# Minibinder substitutions against a MarR family regulator

The target was a bacterial MarR family transcriptional regulator.

Target sequence: MTRFYDEAIAASGLSIGQFSLLRALSRNGPTPLSQFAEQMVMERTSLYRMLAPLEARGLIAVTAGAGRARIAALTEQGRAVMEETRAAWEATQARFVQTLGEEKWRTLHALLAEATHVAEEIAA

Starting binder sequence: SRRLRRLIKQIVPLLKELVRKMRKEGSAAVKYVEEFVSEFEEILDNPGISALTIIRTLKMTADFFS

All structures and effects of substitutions were inferred from computational predictions rather than measured.

## Helix 3 and nearby positions

The first design, with tyrosine in place of the binder's Leu52, was predicted to bind on par with the starting sequence, which remained the reference (the best design so far). Leucine had rested against target Val41. Tyrosine kept that contact, reached Met42 and hydrogen-bonded to the backbone of the target's Val41–Glu43 loop, yet the added contacts brought no evident benefit.

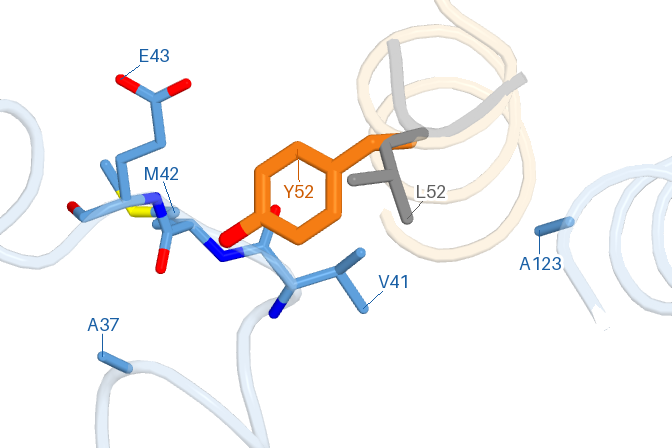
Tyrosine in place of Leu52 near target Val41, Met42 and Glu43, with the old side chain gray, the new one orange and target residues blue. Only one of the repeated predictions is pictured each time, with dashes for its possible hydrogen bonds; some don't hold up in repeat predictions, and the text doesn't count them.

Threonine in place of both Val37 and Ile49, with proline in place of Ala51, had no appreciable effect on predicted binding. Binder positions 37 and 49 made no lasting contact with the target before or after. Proline, in helix 3, added target Ile122 to the existing contact with Ala123.

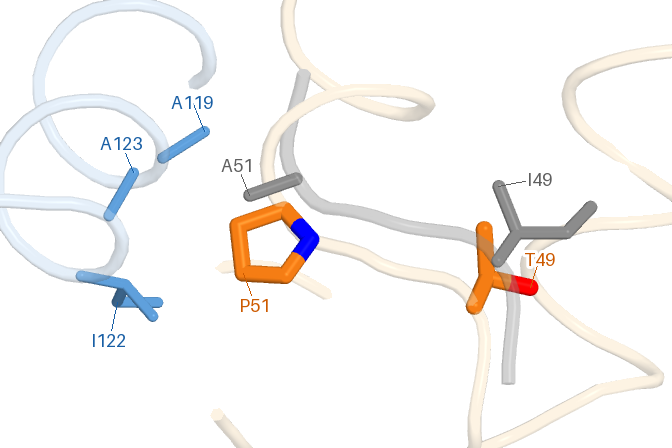
Proline in place of Ala51 and threonine in place of Ile49, with target Ala119, Ile122 and Ala123.

Next to the reference, a design with isoleucine in place of both Leu52 and Thr61 and glutamine in place of Ala62 was predicted to bind about equally well. Positions 61 and 62 stayed against target Leu112, and glutamine added a hydrogen bond to target Thr116. Losses may have offset this: Ile52 only grazed the target, and binder Phe65 lost its backbone hydrogen bond to target His109.

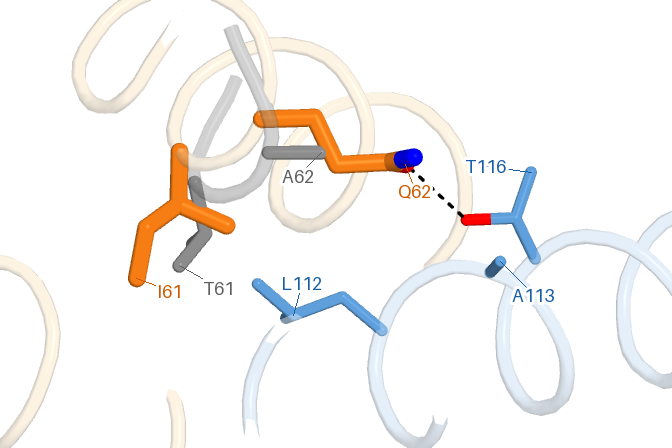
Glutamine in place of Ala62 and isoleucine in place of Thr61, with target Leu112 and Thr116.

Arginine in place of Ile55 was a gain for predicted binding, and this design became the reference. Isoleucine had lain against target Val41, Ala119 and Glu120; arginine kept the first two and exchanged Glu120 for Ala123. Binder Arg56 also gained a hydrogen bond to the backbone of target Met40. A long, positively charged side chain may suit this partly acidic patch better than a branched hydrocarbon, although no salt bridge from Arg55 appeared.

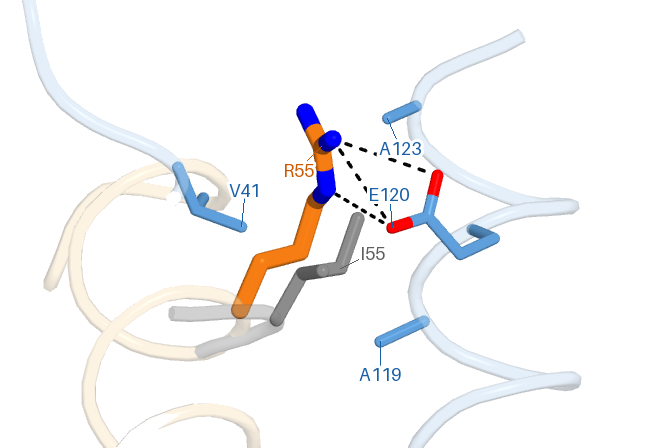
Arginine in place of Ile55, with target Val41, Ala119, Glu120 and Ala123.

## Around the target's N-terminus and Phe96

Versus the new reference, a design with tryptophan in place of both Arg3 and Val33 and lysine in place of Ala29 was predicted to bind far worse. Position 3 lost its salt bridge to target Glu114. Lys29 touched target Asp6 but lacked alanine's backbone hydrogen bond to it and contact with Tyr5, while Trp33 still met target Phe96. The lost charge pair or crowding along helix 2 could have been responsible, but the substitutions were not tested separately.

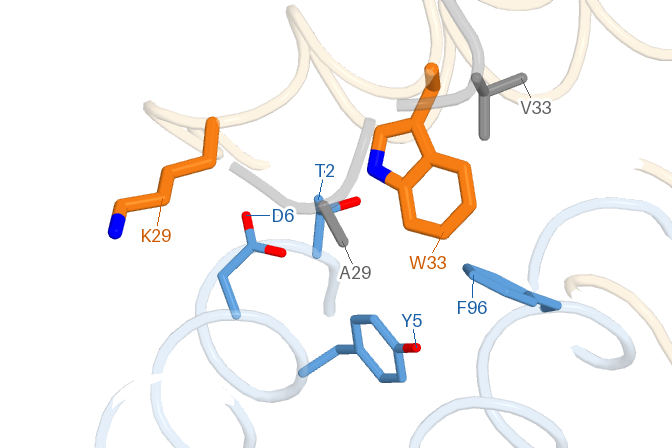
Lysine in place of Ala29 and tryptophan in place of Val33 near target Tyr5, Asp6 and Phe96, with the old binder laid onto the new pose.

The design with arginine in place of Gly26 was expected to bind on par with the reference. This loop position, previously without a steady partner, now reached target Arg3 and Phe4. Contacts elsewhere shifted both ways: binder Ser27 gained a hydrogen bond to target Asp6, and binder Ser66 lost one to target Arg23.

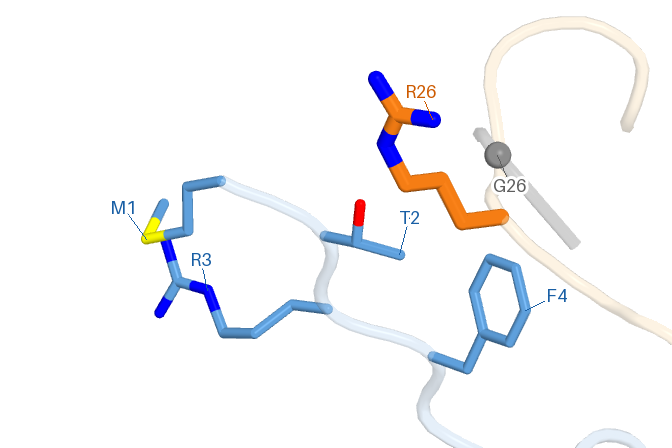
Arginine in place of Gly26 near target Arg3 and Phe4, with the old binder laid onto the new pose.

Asparagine in place of Ala29, methionine in place of Arg56 and leucine in place of Phe65 were together strongly unfavorable in the prediction. Asn29 gained a hydrogen bond to target Thr92 but left Tyr5. Methionine, whose side chain cannot donate a hydrogen bond, gave up arginine's link to the target's Met40 backbone and its contact with Met42. Leu65 kept phenylalanine's partners, target Phe96, Trp105 and Leu108, which made the other two substitutions the likelier causes.

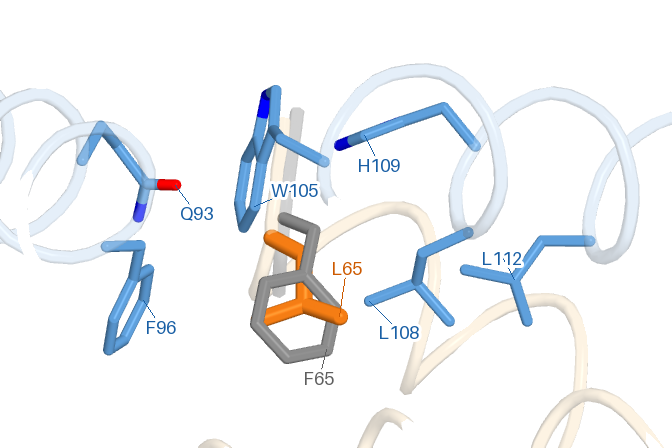
Leucine in place of Phe65, with target Phe96, Trp105, Leu108 and His109.

## Along helix 3

Next to the reference, the design with glutamate in place of Met60 was predicted to bind about equally well. Methionine had touched target Ile16 and Ser20, whereas glutamate found no consistent partner, suggesting that those contacts contributed little.

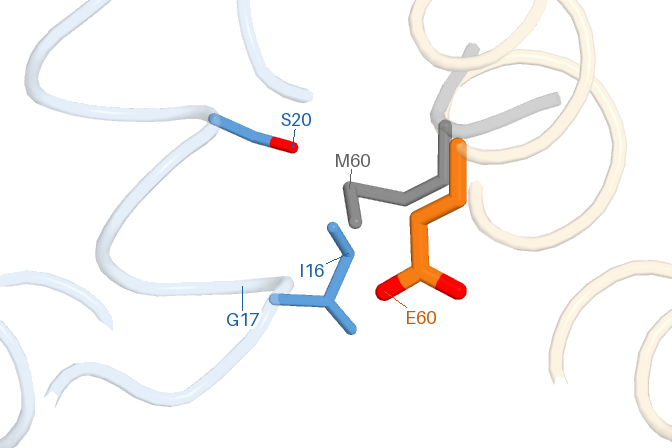
Glutamate in place of Met60, with target Ile16, Gly17 and Ser20.

Methionine in place of both Ala51 and Leu52, with leucine in place of Phe65, was a gain for modelled binding, and all three joined Arg55 in the reference. Met51 reached target Ala119 and Ile122, where alanine had been out of steady contact. Met52 added target Met42 to Val41 and Glu43. Leu65 kept target Phe96 and Trp105, lost Leu108 and made a backbone hydrogen bond to His109. The flexible methionines plausibly fitted the surface more closely, though no single substitution could be credited.

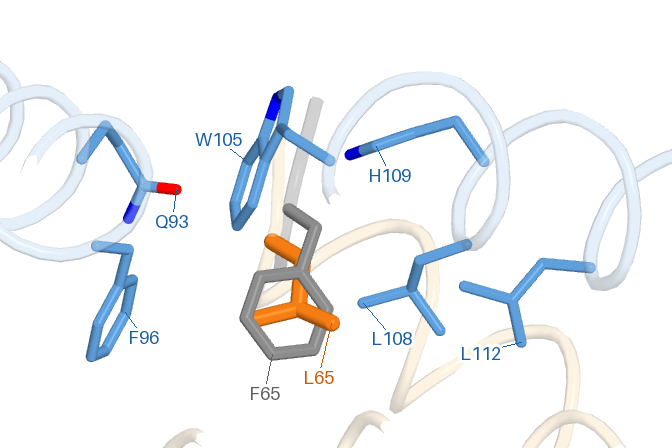
Leucine in place of Phe65, with target Phe96, Trp105, His109 and Leu112.

Versus this reference, a design with aspartate in place of Met51, lysine in place of Met52 and isoleucine in place of Arg55 was predicted to bind far worse. Asp51 left target Ala119 and Ile122 for Ala123, and Ile55 again lay against target Glu120. Lys52 formed a salt bridge with target Glu43 but lost Met42. Adding a negative charge beside nonpolar residues and removing the arginine could both have been costly.

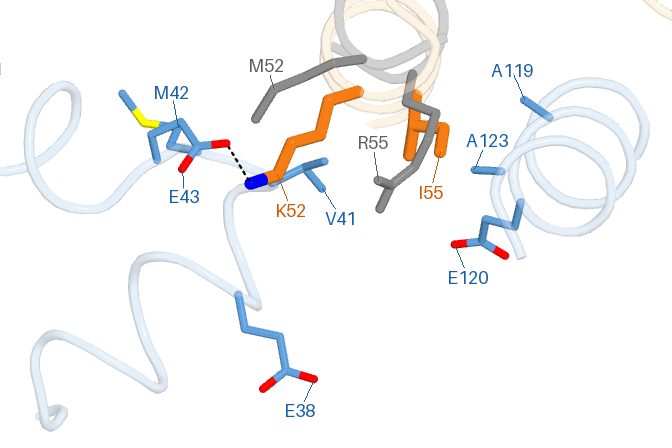
Isoleucine in place of Arg55 and lysine in place of Met52, with target Val41, Glu43, Ala119 and Glu120.

## Helix 1, the loops and helix 3

The design with isoleucine in place of Leu15 was expected to bind more weakly than the reference. Both side chains touched target Leu108, so the local contacts did not explain the result. Farther away, binder Met22 lost target Thr99, and binder Ser66 lost a backbone hydrogen bond to target Arg23.

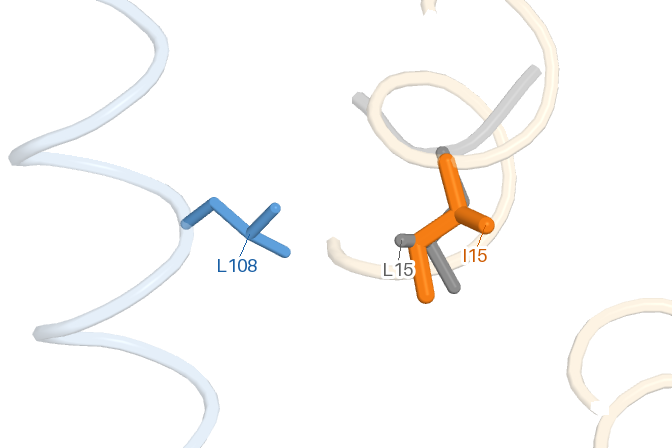
Isoleucine in place of Leu15, with target Leu108.

Asparagine in place of Ser27, serine in place of Ala28 and lysine in place of Met52 had essentially no effect on computed binding. Position 27 remained at the fringe of the interface, and position 28 loosened its contact with target Asp6. Lys52 preserved methionine's contacts and added a salt bridge to target Glu43. Lysine thus seemed tolerated here, pointing to positions 51 and 55 for the earlier loss in which it had featured.

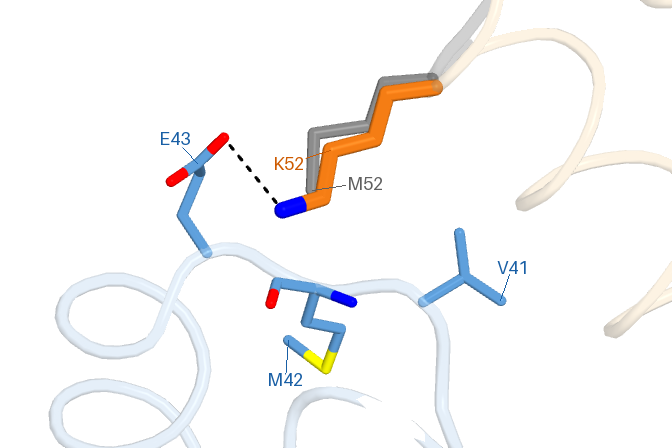
Lysine in place of Met52, with target Val41, Met42 and Glu43.

Next to the reference, a design with isoleucine in place of Lys21, leucine in place of Lys59 and tyrosine in place of Ser66 was predicted to bind worse. Ile21 added target Leu100 to Thr99, while Leu59 kept target Met40 but lost Val41. Tyr66 gave up serine's hydrogen bonds to target Arg23 and Arg27 without new packing in return, one possible contributor to the decline.

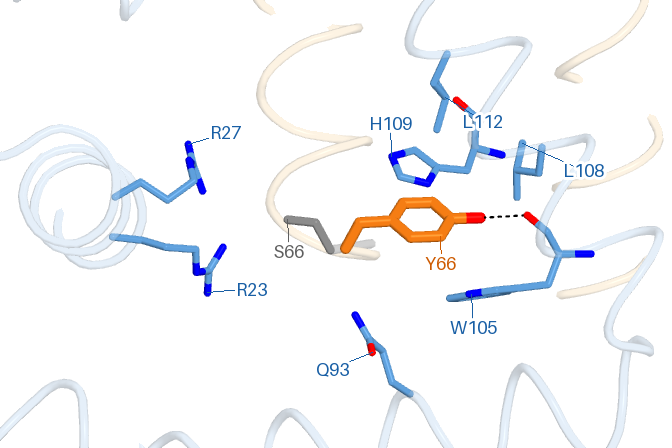
Tyrosine in place of Ser66, with target Arg23, Arg27 and Gln93.

Isoleucine in place of Arg55, this time alone, was a large loss for predicted binding. Isoleucine kept target Val41 and Ala119 and once more lay against Glu120. Binder Lys59 gained a salt bridge to that glutamate, but binder Leu4, Met22 and Ala29 lost contacts with target Ile122, Thr99 and Phe96, respectively. The reversal isolated the value of Arg55, which may have influenced how the whole binder sat as well as matching the local charge.

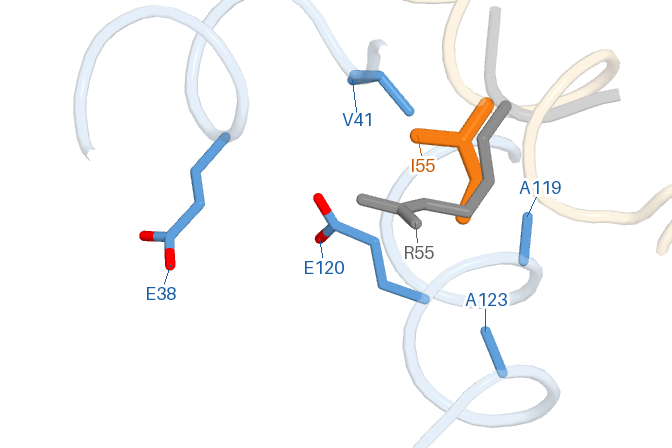
Isoleucine in place of Arg55, with target Glu38, Val41, Ala119 and Glu120.

Versus the reference, the design with isoleucine in place of Leu18 was predicted to bind about equally well. The side chain stayed on target Phe96 and traded Thr99 for Leu100. The exchange that had been unfavorable at binder position 15 was therefore tolerated one helical turn away.

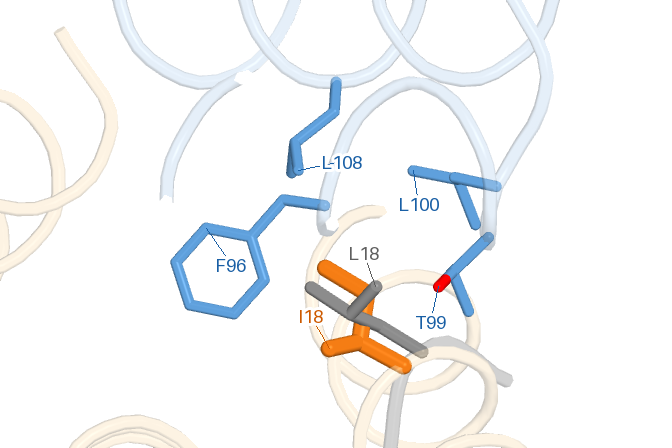
Isoleucine in place of Leu18, with target Phe96, Thr99 and Leu100.

## The target's C-terminal helix and the Arg23 region

The design with aspartate in place of Leu4, tyrosine in place of Lys59 and leucine in place of Phe64 was expected to bind more weakly than the reference. Asp4 hydrogen-bonded to the backbone of target Ala119 but lost Ala115 and Ile122. Tyr59 retained lysine's partners, target Met40 and Val41. Leu64 kept target Ile16 and Trp89 and gained Phe19, but no longer reached Tyr5 or Phe96. Reduced nonpolar packing at position 4 or 64 was a plausible cause.

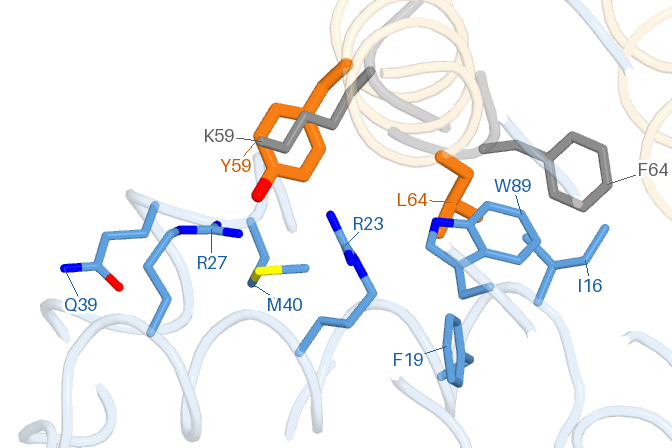
Leucine in place of Phe64 and tyrosine in place of Lys59, with target Ile16, Phe19, Met40 and Trp89.

Leucine in place of Gln10 had no clear effect on predicted binding. Either side chain rested on target Leu111, and making that contact more hydrophobic offered no apparent advantage.

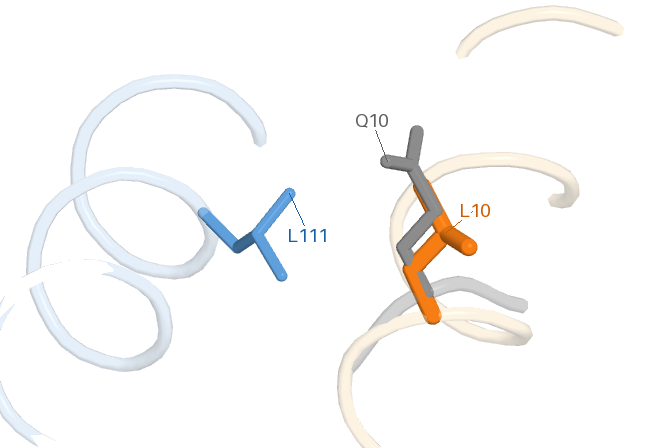
Leucine in place of Gln10, with target Leu111.

Next to the reference, a design with aspartate in place of Glu17, tyrosine in place of Met51 and lysine in place of Arg56 was predicted to bind far worse. The shorter Asp17 kept the salt bridge to target Lys104 but no longer packed against it, and Tyr51 held target Ile122 but lost Ala119. Lys56 merely brushed target Val41, losing Met42 and the hydrogen bond to the Met40 backbone. Positive charge alone did not reproduce arginine's contacts, although any of the three substitutions could have contributed to the loss.

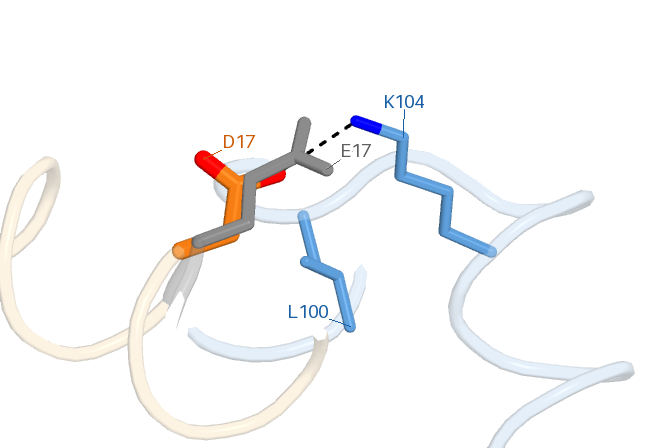
Aspartate in place of Glu17, with target Leu100 and Lys104.

Tryptophan in place of Ser66 made little difference to modelled binding. Serine's side-chain hydrogen bonds to target Arg23 and Arg27 disappeared, but Trp66 bonded to both through its backbone and packed against target Trp105, Leu108, His109 and Leu112. Binder Phe64 meanwhile lost its contacts with target Trp89 and Gln93, perhaps cancelling any benefit.

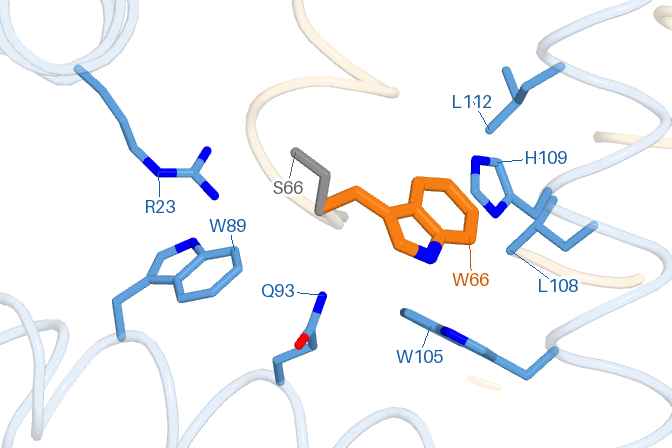
Tryptophan in place of Ser66, with target Arg23, Trp105, Leu108, His109 and Leu112.

## The whole interface

The best design overall carried methionine in place of both Ala51 and Leu52, arginine in place of Ile55 and leucine in place of Phe65. It was predicted to bind far better than the starting sequence, and its interface was modelled with confidence.

Final binder sequence: SRRLRRLIKQIVPLLKELVRKMRKEGSAAVKYVEEFVSEFEEILDNPGISMMTIRRTLKMTADFLS

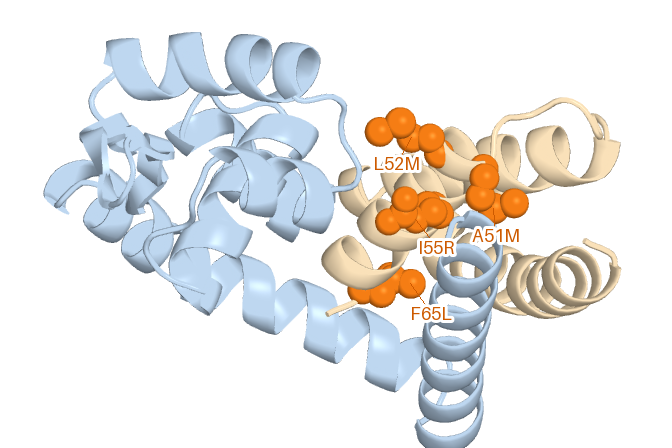
The final complex, with the target pale blue, the binder pale orange and the side chains that differ from the start as orange spheres.

The predictions most clearly favored arginine over isoleucine at binder position 55, beside target Val41 and Ala119, a preference seen in both directions. Around it, they favored long, flexible side chains: methionine at 51 against target Ala119 and Ile122, methionine or lysine at 52 along the target's Val41–Glu43 loop, and arginine at 56 to reach the target's Met40 backbone. The evidence for these neighbors, and for leucine at 65 against target Phe96 and Trp105, came from combined substitutions and was less certain.

Elsewhere, the favored designs kept a nonpolar face on helix 1, with binder Leu4, Leu7, Ile11, Leu14 and Leu15 along the target's C-terminal helix. It was flanked by salt bridges from binder Arg3, Glu17 and Glu25 to target Glu114, Lys104 and Arg95, respectively. These designs also kept the binder's small Ala29 and Val33 near target Phe96, and its aromatic Phe64 among target Tyr5, Ile16, Trp89 and Phe96.

The predictions disfavored isoleucine at binder positions 15 and 55. They also disfavored combinations that enlarged Ala29, replaced Arg56 or Lys59, or put aspartate at position 4 or 51. Extra contacts from large side chains at 26, 52 or 66 were not enough on their own to improve predicted binding.